The starting design is a 112-residue nanobody modelled against a helical surface of an LpdD-like chaperone-like domain-containing protein from Peptococcaceae. Every structure here is a prediction, and every verdict on binding is drawn from those predictions, with nothing measured.

Target sequence: MAKSSTIQLATGSGRFRISLLLYDTGSGLHGFLVGGDKPHVGGVVLALPRPSLSGHGVGVDCYITPVPGHKDTEVARPLAEKLARVLNQVVVISAGIHLEKLSPDELVQVEEGCDSLAVQALAALRSS

Starting nanobody: EVQLVESGGGLVQAGGSLRLSCVASGITIKGLILAWYRQPPGNERDWVATIDGDKTFYADSVKGRFTVSRDNAKNTLYLQMNSLEPEDTATYYCWDIEENIWGQGTLVTVSS

The two are predicted to dock like this:
Amino acid sequence: MAKSSTIQLATGSGRFRISLLLYDTGSGLHGFLVGGDKPHVGGVVLALPRPSLSGHGVGVDCYITPVPGHKDTEVARPLAEKLARVLNQVVVISAGIHLEKLSPDELVQVEEGCDSLAVQALAALRSS
Amino acid sequence: EVQLVESGGGLVQAGGSLRLSCVASGITIKGLILAWYRQPPGNERDWVATIDGDKTFYADSVKGRFTVSRDNAKNTLYLQMNSLEPEDTATYYCWDIEENIWGQGTLVTVSS
């Protein structure tokens, strides 16, 4: 049986708390990125690794299916892309982060939270 | 061959400061995701800090006291440790997450 594992991560506080649940199949990742005022399903990002055109490392193609009126995939895409690039594996993230009347500073805070989750996820997956 | 070599560890009194260095060879560290971990005596390795591009991330236990940085010209990762406590006693390792390569470690002992 291929070894599979579940990783649960969270960052931030209050209305900016976001969490990432990852299921590692051994050959790719399924993820759920949720948080904010009203957790939901706001879209899906599929990140596919490939050889970089420059010949230096791994490039990534992202395929995005947003739920109309939601920006969740814009927040999730850098996370999915980074995981796929570093791990050289297929990654799919279902994202549902909803924050009403998000200011530019608050958007940066959410984006920083997702960056933190990506780094924590990579460390957890690499160190096992 | 890629190598990471830590230095700067030693014995220091509580409240003191140390700066650890991790010199990389065989790779260019610019743009890489690099981390510091520590292993207290008899315990598992614990995350300390990570640098990814211009962004830095810290474990709650070291936030405000430790600073991770890099000098691309010297191909060196740093960990500035201030306000050291006995609980910070550990072997400190640098880690290239992207290549999954660890350094050999440098021992930090904080006396009361």
């Amino acid at each position: 049986m291929a070894k599979s594992s579940t990783i649960q991560l969270a960052t931030g506080s209050g209305r900016f708390r976001i969490s990432l649940l990852l299921y590692d199949t051994g050959s790719g990742l399924h993820g759920f990125l949720v948080g904010g005022d009203k957790p939901h399903v706001g879209g899906v990002v599929l990140a596919l690794p490939r050889p970089s055109l420059s010949g230096h490392g791994v490039g990534v193609d992202c395929y995005i299916t947003p739920v109309p009126g939601h920006k969740d995939t814009e927040v999730a895409r850098p996370l999915a892309e980074k995981l796929a690039r570093v791990l050289n594996q297929v990654v799919v993230i279902s994202a549902g982060i909803h924050l009403e009347k998000l200011s530019p500073d608050e958007l940066v805070q959410v984006e920083e939270g997702c960056d933190s989750l990506a780094v924590q996820a990579l460390a957890a997956l690499r160190s096992s | 061959e890629v190598q990471l070599v830590e230095s700067g560890g030693g014995l220091v009194q509580a409240g003191g400061s140390l700066r650890l260095s991790c010199v990389a060879s065989g790779i260019t560290i610019k743009g890489l995701i690099l981390a510091w971990y520590r292993q207290p005596p008899g315990n598992e390795r614990d995350w300390v800090a990570t640098i990814d591009g211009d962004k830095t991330f810290y474990a709650d236990s070291v936030k405000g006291r430790f600073t991770v940085s890099r000098d691309n010209a010297k191909n060196t990762l740093y960990l500035q440790m201030n306000s050291l406590e006995p609980e910070d006693t550990a072997t400190y390792y640098c880690w290239d997450i992207e290549e999954n390569i660890w350094g050999q470690g440098t021992l930090v002992t904080v006396s009361s």

Residues are numbered sequentially along each chain, not by an antibody scheme. From the nanobody's CDR1, Ile33 rests against the target's Lys82. In CDR2, Asp52 and Lys55 form salt bridges with the target's Lys82 and Asp115, respectively, while Thr50 touches Val119 and Phe57 lies across Asp115, Ser116 and Val119.

In CDR3, Trp95 covers the target's Ala123, Arg126 and Ser127, and Ile97 meets Leu122. Glu98 pairs with the target's Arg85 and touches Val86. The backbones of Ile97 and Glu98 hydrogen-bond to the target's Arg126, and Asn100 sits against that same arginine. This design is the first lead, and all swaps are in the nanobody.

## Trial 1: Asn100Glu

Asn100Glu is predicted to impair binding. The original CDR3 asparagine leans on the target's Arg126, so a negative charge might seem a natural partner. Yet the variant cannot be placed reliably on the target, leaving no new contacts to explain the result.

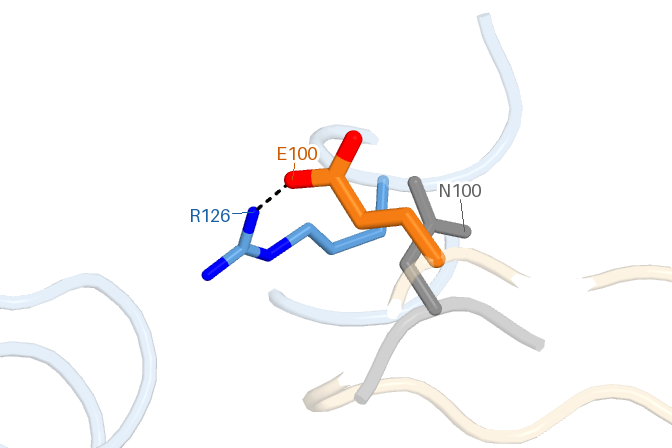
Asn100Glu beside the target's Arg126, with the old side chain in gray, the new one in orange and target residues in blue. Here and below, any dashes link polar atoms that lie close in one sampled model; some don't hold up in repeat predictions, and the text doesn't count them.

## Trial 2: Asp52Ser

With Asp52Ser, predicted binding is weaker. Serine is shorter and neutral, so it cannot reproduce this CDR2 aspartate's salt bridge to the target's Lys82. No dependable binding mode emerges, which suggests that the charge pair helps hold the nanobody in place.

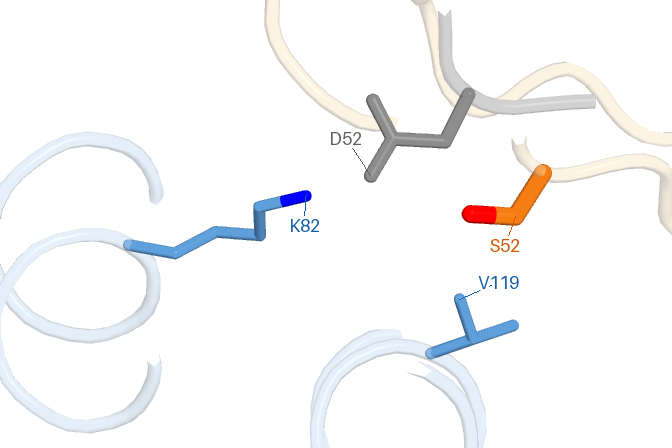
Asp52Ser with the target's Lys82 and Val119.

## Trial 3: Asp52Gln

Asp52Gln is disfavored by the calculation. Glutamine offers more reach than serine and can hydrogen-bond, but the placement is again uncertain. Both replacements remove the negative charge facing the target's Lys82, the likeliest common cause.

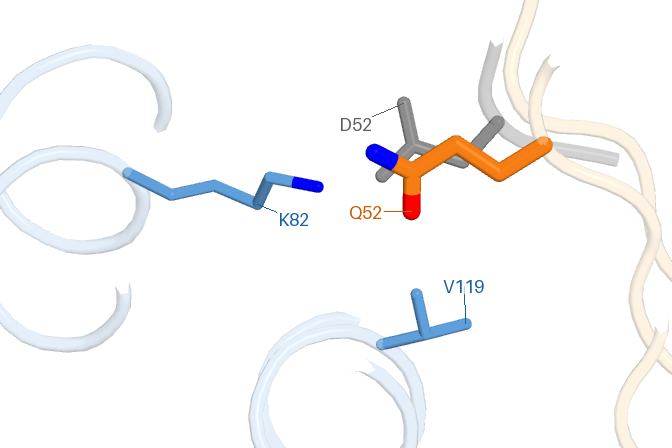
Asp52Gln with the target's Lys82 and Val119.

## Trial 4: Thr50Phe

Thr50Phe is expected to enhance affinity. Threonine at this CDR2 position reaches only the target's Val119, whereas the phenyl ring extends to Gln120 and Ala123 as well. Valine and alanine present a nonpolar patch on the helix, which a large hydrophobic side chain probably covers more fully. This variant becomes the current lead.

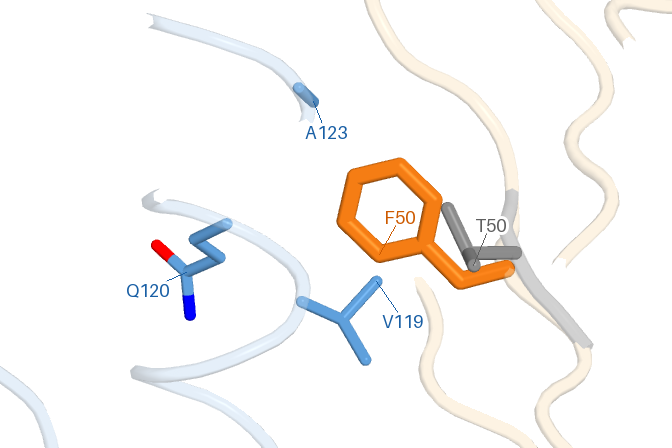
Thr50Phe with the target's Val119, Gln120 and Ala123.

## Trial 5: Lys55Arg

Lys55Arg gives a better predicted binder. Arginine keeps lysine's salt bridge to the target's Asp115 and also lies against Glu111 and Glu112, while the nanobody's Asp52 gains contact with Asp115. The broad, flat guanidinium group plausibly covers this acidic stretch better than lysine's small tip. The current lead now carries Phe50 and Arg55.

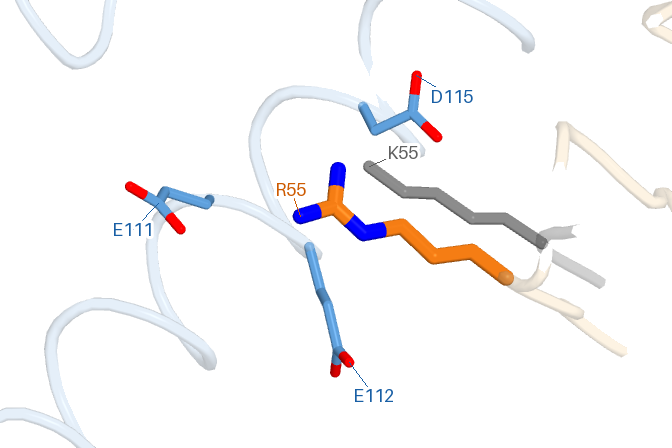
Lys55Arg with the target's Glu111, Glu112 and Asp115.

## Trial 6: Arg55Lys + Ile97Trp

Arg55Lys + Ile97Trp is predicted to impair binding severely. In the current lead, Arg55 spans the acidic stretch and Ile97 nestles against the target's Leu122, but the variant has no trustworthy placement. Restoring lysine undoes the previous gain, although the trial 4 design docked with that same lysine. This points to tryptophan as the further problem, perhaps because it is too bulky for its CDR3 site.

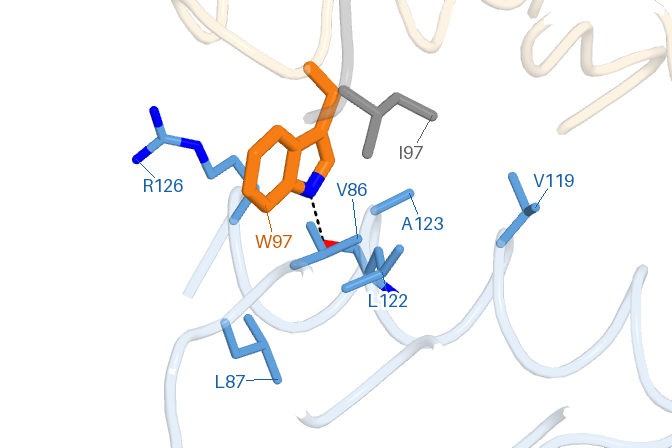
Ile97Trp with nearby target residues, including Val86, Leu122, Ala123 and Arg126.

## Trial 7: Asn100Glu

Made on the lead containing Phe50 and Arg55, Asn100Glu yields a much poorer predicted binder. Asparagine still touches the target's Arg126 in this background, and glutamate again leaves the complex poorly defined. The CDR2 gains do not make room for this CDR3 swap.

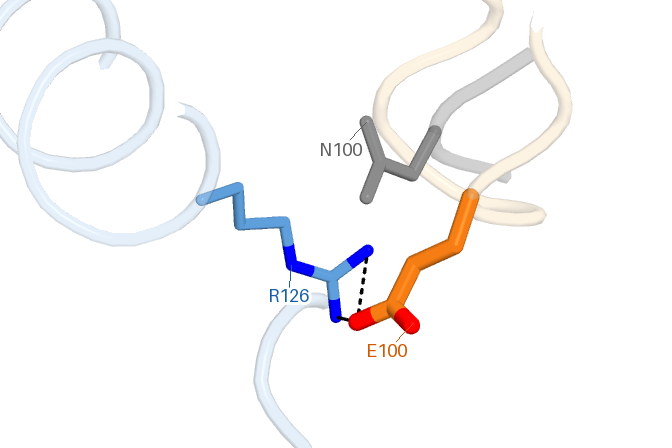
Asn100Glu with the target's Arg126.

## Trial 8: Phe50Leu + Arg55Glu

Phe50Leu + Arg55Glu is strongly disfavored by the calculation, and no reliable complex is found. Leucine removes the ring over the target's Val119, while glutamate puts a negative charge where arginine faced Glu111, Glu112 and Asp115. Repulsion is a reasonable suspect, but neither swap is tried alone, so their effects cannot be separated.

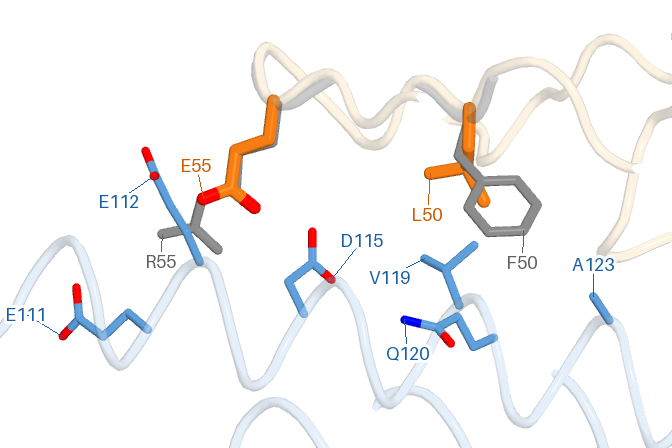
Arg55Glu + Phe50Leu, laid onto the earlier design's pose, with target residues including Glu111, Glu112, Asp115 and Val119.

## Trial 9: Phe50Thr

Phe50Thr is expected to reduce affinity sharply. Where the ring sat against the target's Val119, threonine only grazes Val119 and Asp115, and the nanobody shifts. Its Ile33 and Asp52 lose Val119, and Asp52 also leaves Asp115. New contacts from the nanobody's Tyr37, Trp47 and Trp95 to Ala123, Ser116 and Leu122, respectively, evidently do not compensate. Phe50 seems to help seat the whole binder.

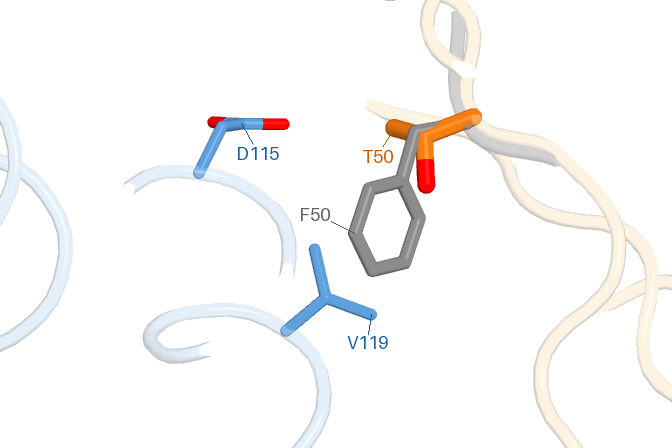
Phe50Thr, with the old binder laid onto the new pose, beside the target's Asp115 and Val119.

## Trial 10: Phe57Gln

Predicted binding is far weaker with Phe57Gln. In the current lead, this CDR2 ring lies over the target's Glu112, Asp115 and Ser116. Glutamine retains only Glu112, and the nanobody's Asp52 loses touch with Asp115. Although this part of the helix is polar, a broad ring appears to suit it better than a flexible polar chain.

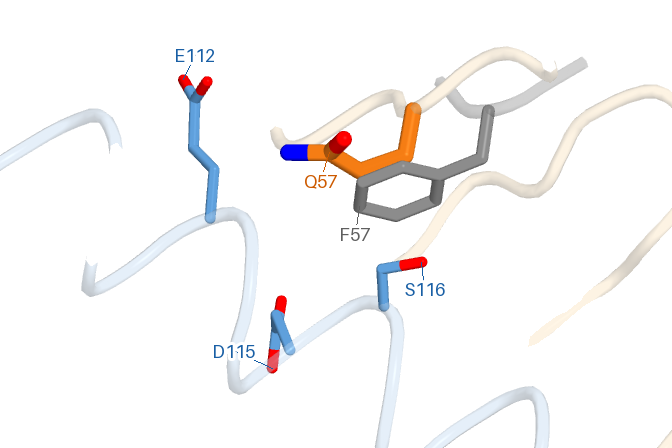
Phe57Gln with the target's Glu112, Asp115 and Ser116.

## Trial 11: Glu98Ile

Glu98Ile makes a far poorer predicted binder, with no settled position on the target. The CDR3 glutamate forms a salt bridge with the target's Arg85, touches Val86 and hydrogen-bonds through its backbone to Arg126. Isoleucine could in principle suit the valine, but it cannot pair with Arg85, so the lost charge is a likely cause.

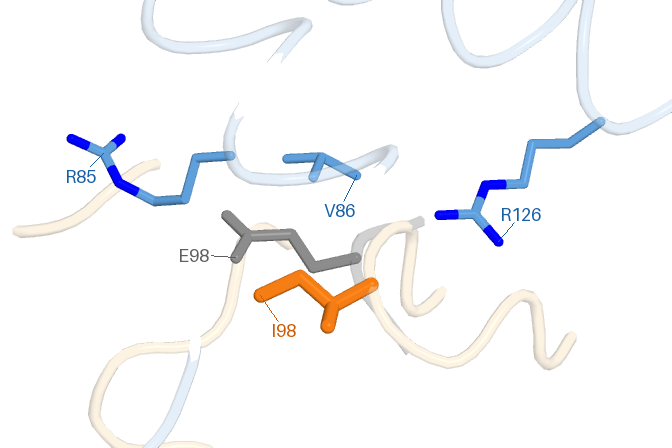
Glu98Ile with the target's Arg85, Val86 and Arg126.

## Trial 12: Arg55Tyr + Ile97Leu

Arg55Tyr + Ile97Leu is predicted to improve binding. Tyrosine lies against the target's Glu112 and Asp115, giving up arginine's salt bridge and its contact with Glu111, and the nanobody's Asp52 no longer rests on Asp115. Leucine keeps the target's Leu122 and adds Ala123, but loses the backbone hydrogen bond to Arg126.

Better shape fit may outweigh the lost polar bonds, though this trial alone cannot say which swap helps. Both are carried forward with Phe50 in the current lead.

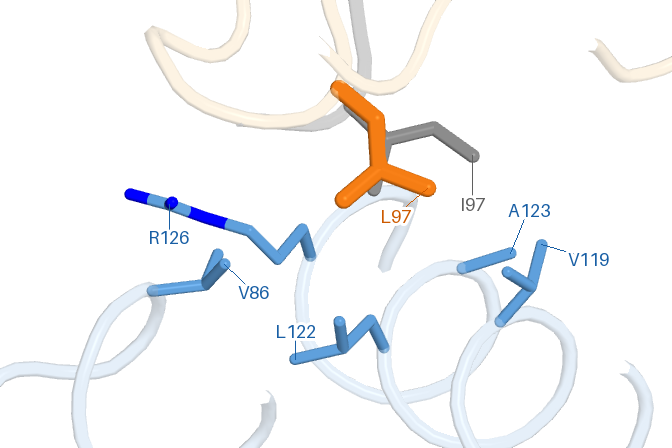
Ile97Leu with nearby target residues, including Val119, Leu122, Ala123 and Arg126.

## Trial 13: Phe57Ile

Phe57Ile is expected to reduce affinity substantially. Isoleucine keeps the target's Ser116 and reaches Val119, but abandons Glu112 and Asp115. Hydrophobicity alone is apparently insufficient. Since glutamine and isoleucine each cover only part of the ring's footprint, phenylalanine's flat, wide shape is probably what counts.

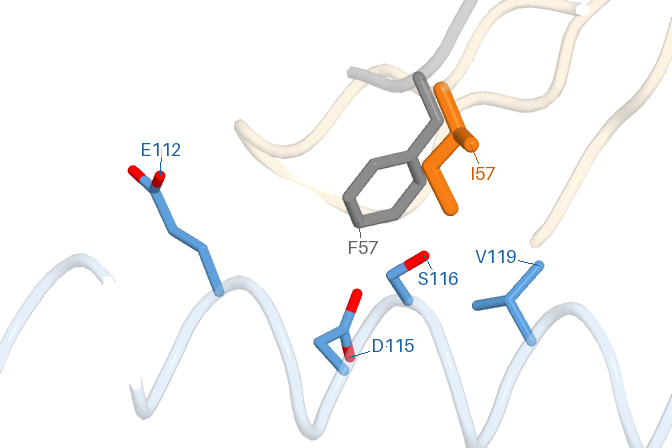
Phe57Ile with the target's Glu112, Asp115, Ser116 and Val119.

## Trial 14: Tyr55Arg

Tyr55Arg is disfavored by the calculation. Arginine touches the same target residues as tyrosine, Glu112 and Asp115, and even restores the salt bridge to Asp115. Because Leu97 is unchanged, this isolates a preference for tyrosine, which the contacts alone do not explain. One reading that fits the rise from lysine to arginine to tyrosine is that flat surface matters more here than positive charge.

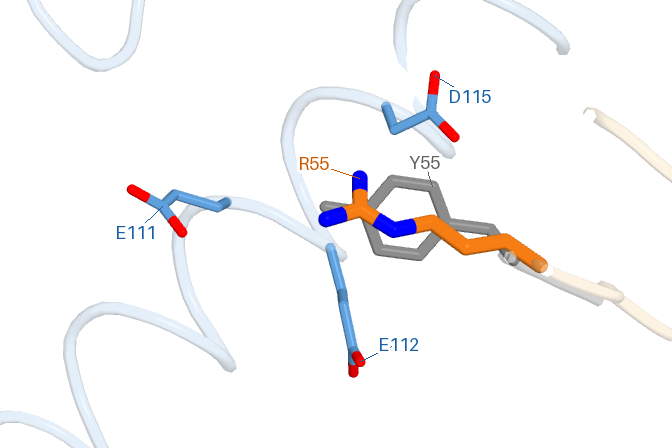
Tyr55Arg with the target's Glu111, Glu112 and Asp115.

## Trial 15: Asn100Glu

On the lead containing Tyr55 and Leu97, Asn100Glu leaves predicted binding much weaker. This time the variant can be placed, and glutamate does form a salt bridge with the target's Arg126. However, asparagine's hydrogen bond to the Arg126 backbone disappears. Farther away, the nanobody's Ile33 loses Lys82 and its Phe57 loses Glu112.

The earlier leads lacked that hydrogen bond and still suffered from this swap, so its loss is unlikely to be the whole story. A longer, charged side chain may simply unsettle the fit.

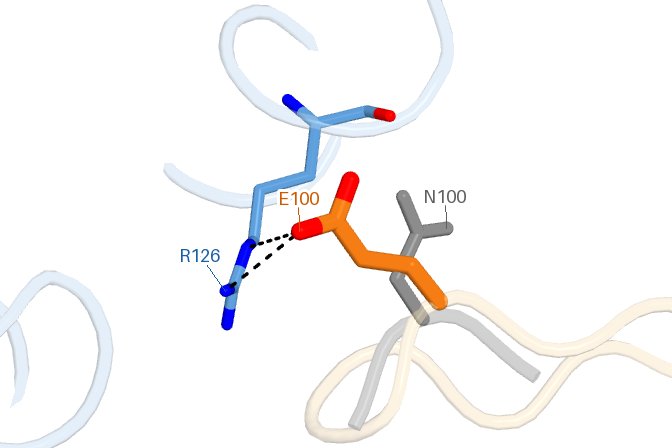
Asn100Glu with the target's Arg126.

## Trial 16: Leu97Ile + Asn100Glu

Leu97Ile + Asn100Glu is heavily disfavored by the calculation. Isoleucine keeps the target's Leu122 and Ala123 and regains the backbone hydrogen bond to Arg126. Glutamate again trades asparagine's hydrogen bond for a salt bridge with that arginine. Since Asn100Glu alone already causes a large predicted loss, the result says little about isoleucine versus leucine.

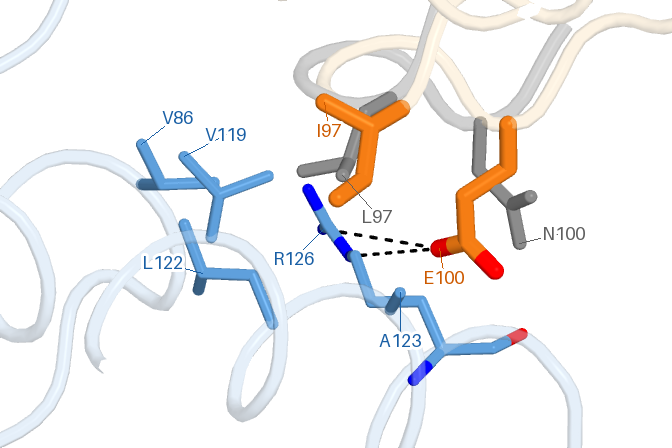
Leu97Ile + Asn100Glu with target residues including Leu122, Ala123 and Arg126.

## What this target wants

The best design overall comes from trial 12 and carries Thr50Phe + Lys55Tyr + Ile97Leu relative to the start. It is a far better predicted binder than the starting nanobody, though its modelled interface is only moderately certain.

Final nanobody: EVQLVESGGGLVQAGGSLRLSCVASGITIKGLILAWYRQPPGNERDWVAFIDGDYTFYADSVKGRFTVSRDNAKNTLYLQMNSLEPEDTATYYCWDLEENIWGQGTLVTVSS

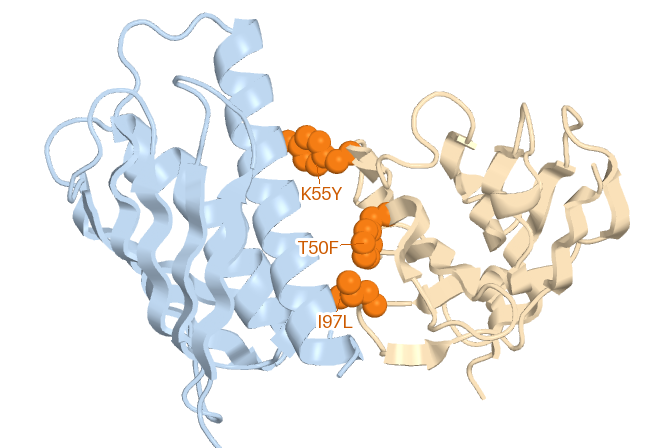
The whole final complex, with the target in pale blue, the binder in pale orange and side chains that differ from the start as orange spheres.

The predictions favor aromatic side chains along the target's helix: the nanobody's Phe50 over Val119 and Ala123, Tyr55 against Glu112 and Asp115, and Phe57 across Glu112, Asp115 and Ser116. A medium-sized aliphatic residue suits position 97, beside the target's Leu122, although leucine's advantage over isoleucine is unproven. The nanobody's Ile33 and Trp95 also line the interface but were never varied.

The calculations also favor keeping the nanobody's Asp52 paired with Lys82, despite its closeness to the target's like-charged Asp115, and Glu98 paired with Arg85. At position 100, they prefer neutral asparagine beside the target's Arg126.

They argue against neutralizing positions 52 or 98, removing the rings at 50 or 57, and placing glutamate at 100. Tryptophan at 97 and glutamate at 55 are also suspect, though each appeared only alongside another swap. An added salt bridge is no guarantee on this surface: at both 55 and 100, the preferred residue is a neutral one that forms none.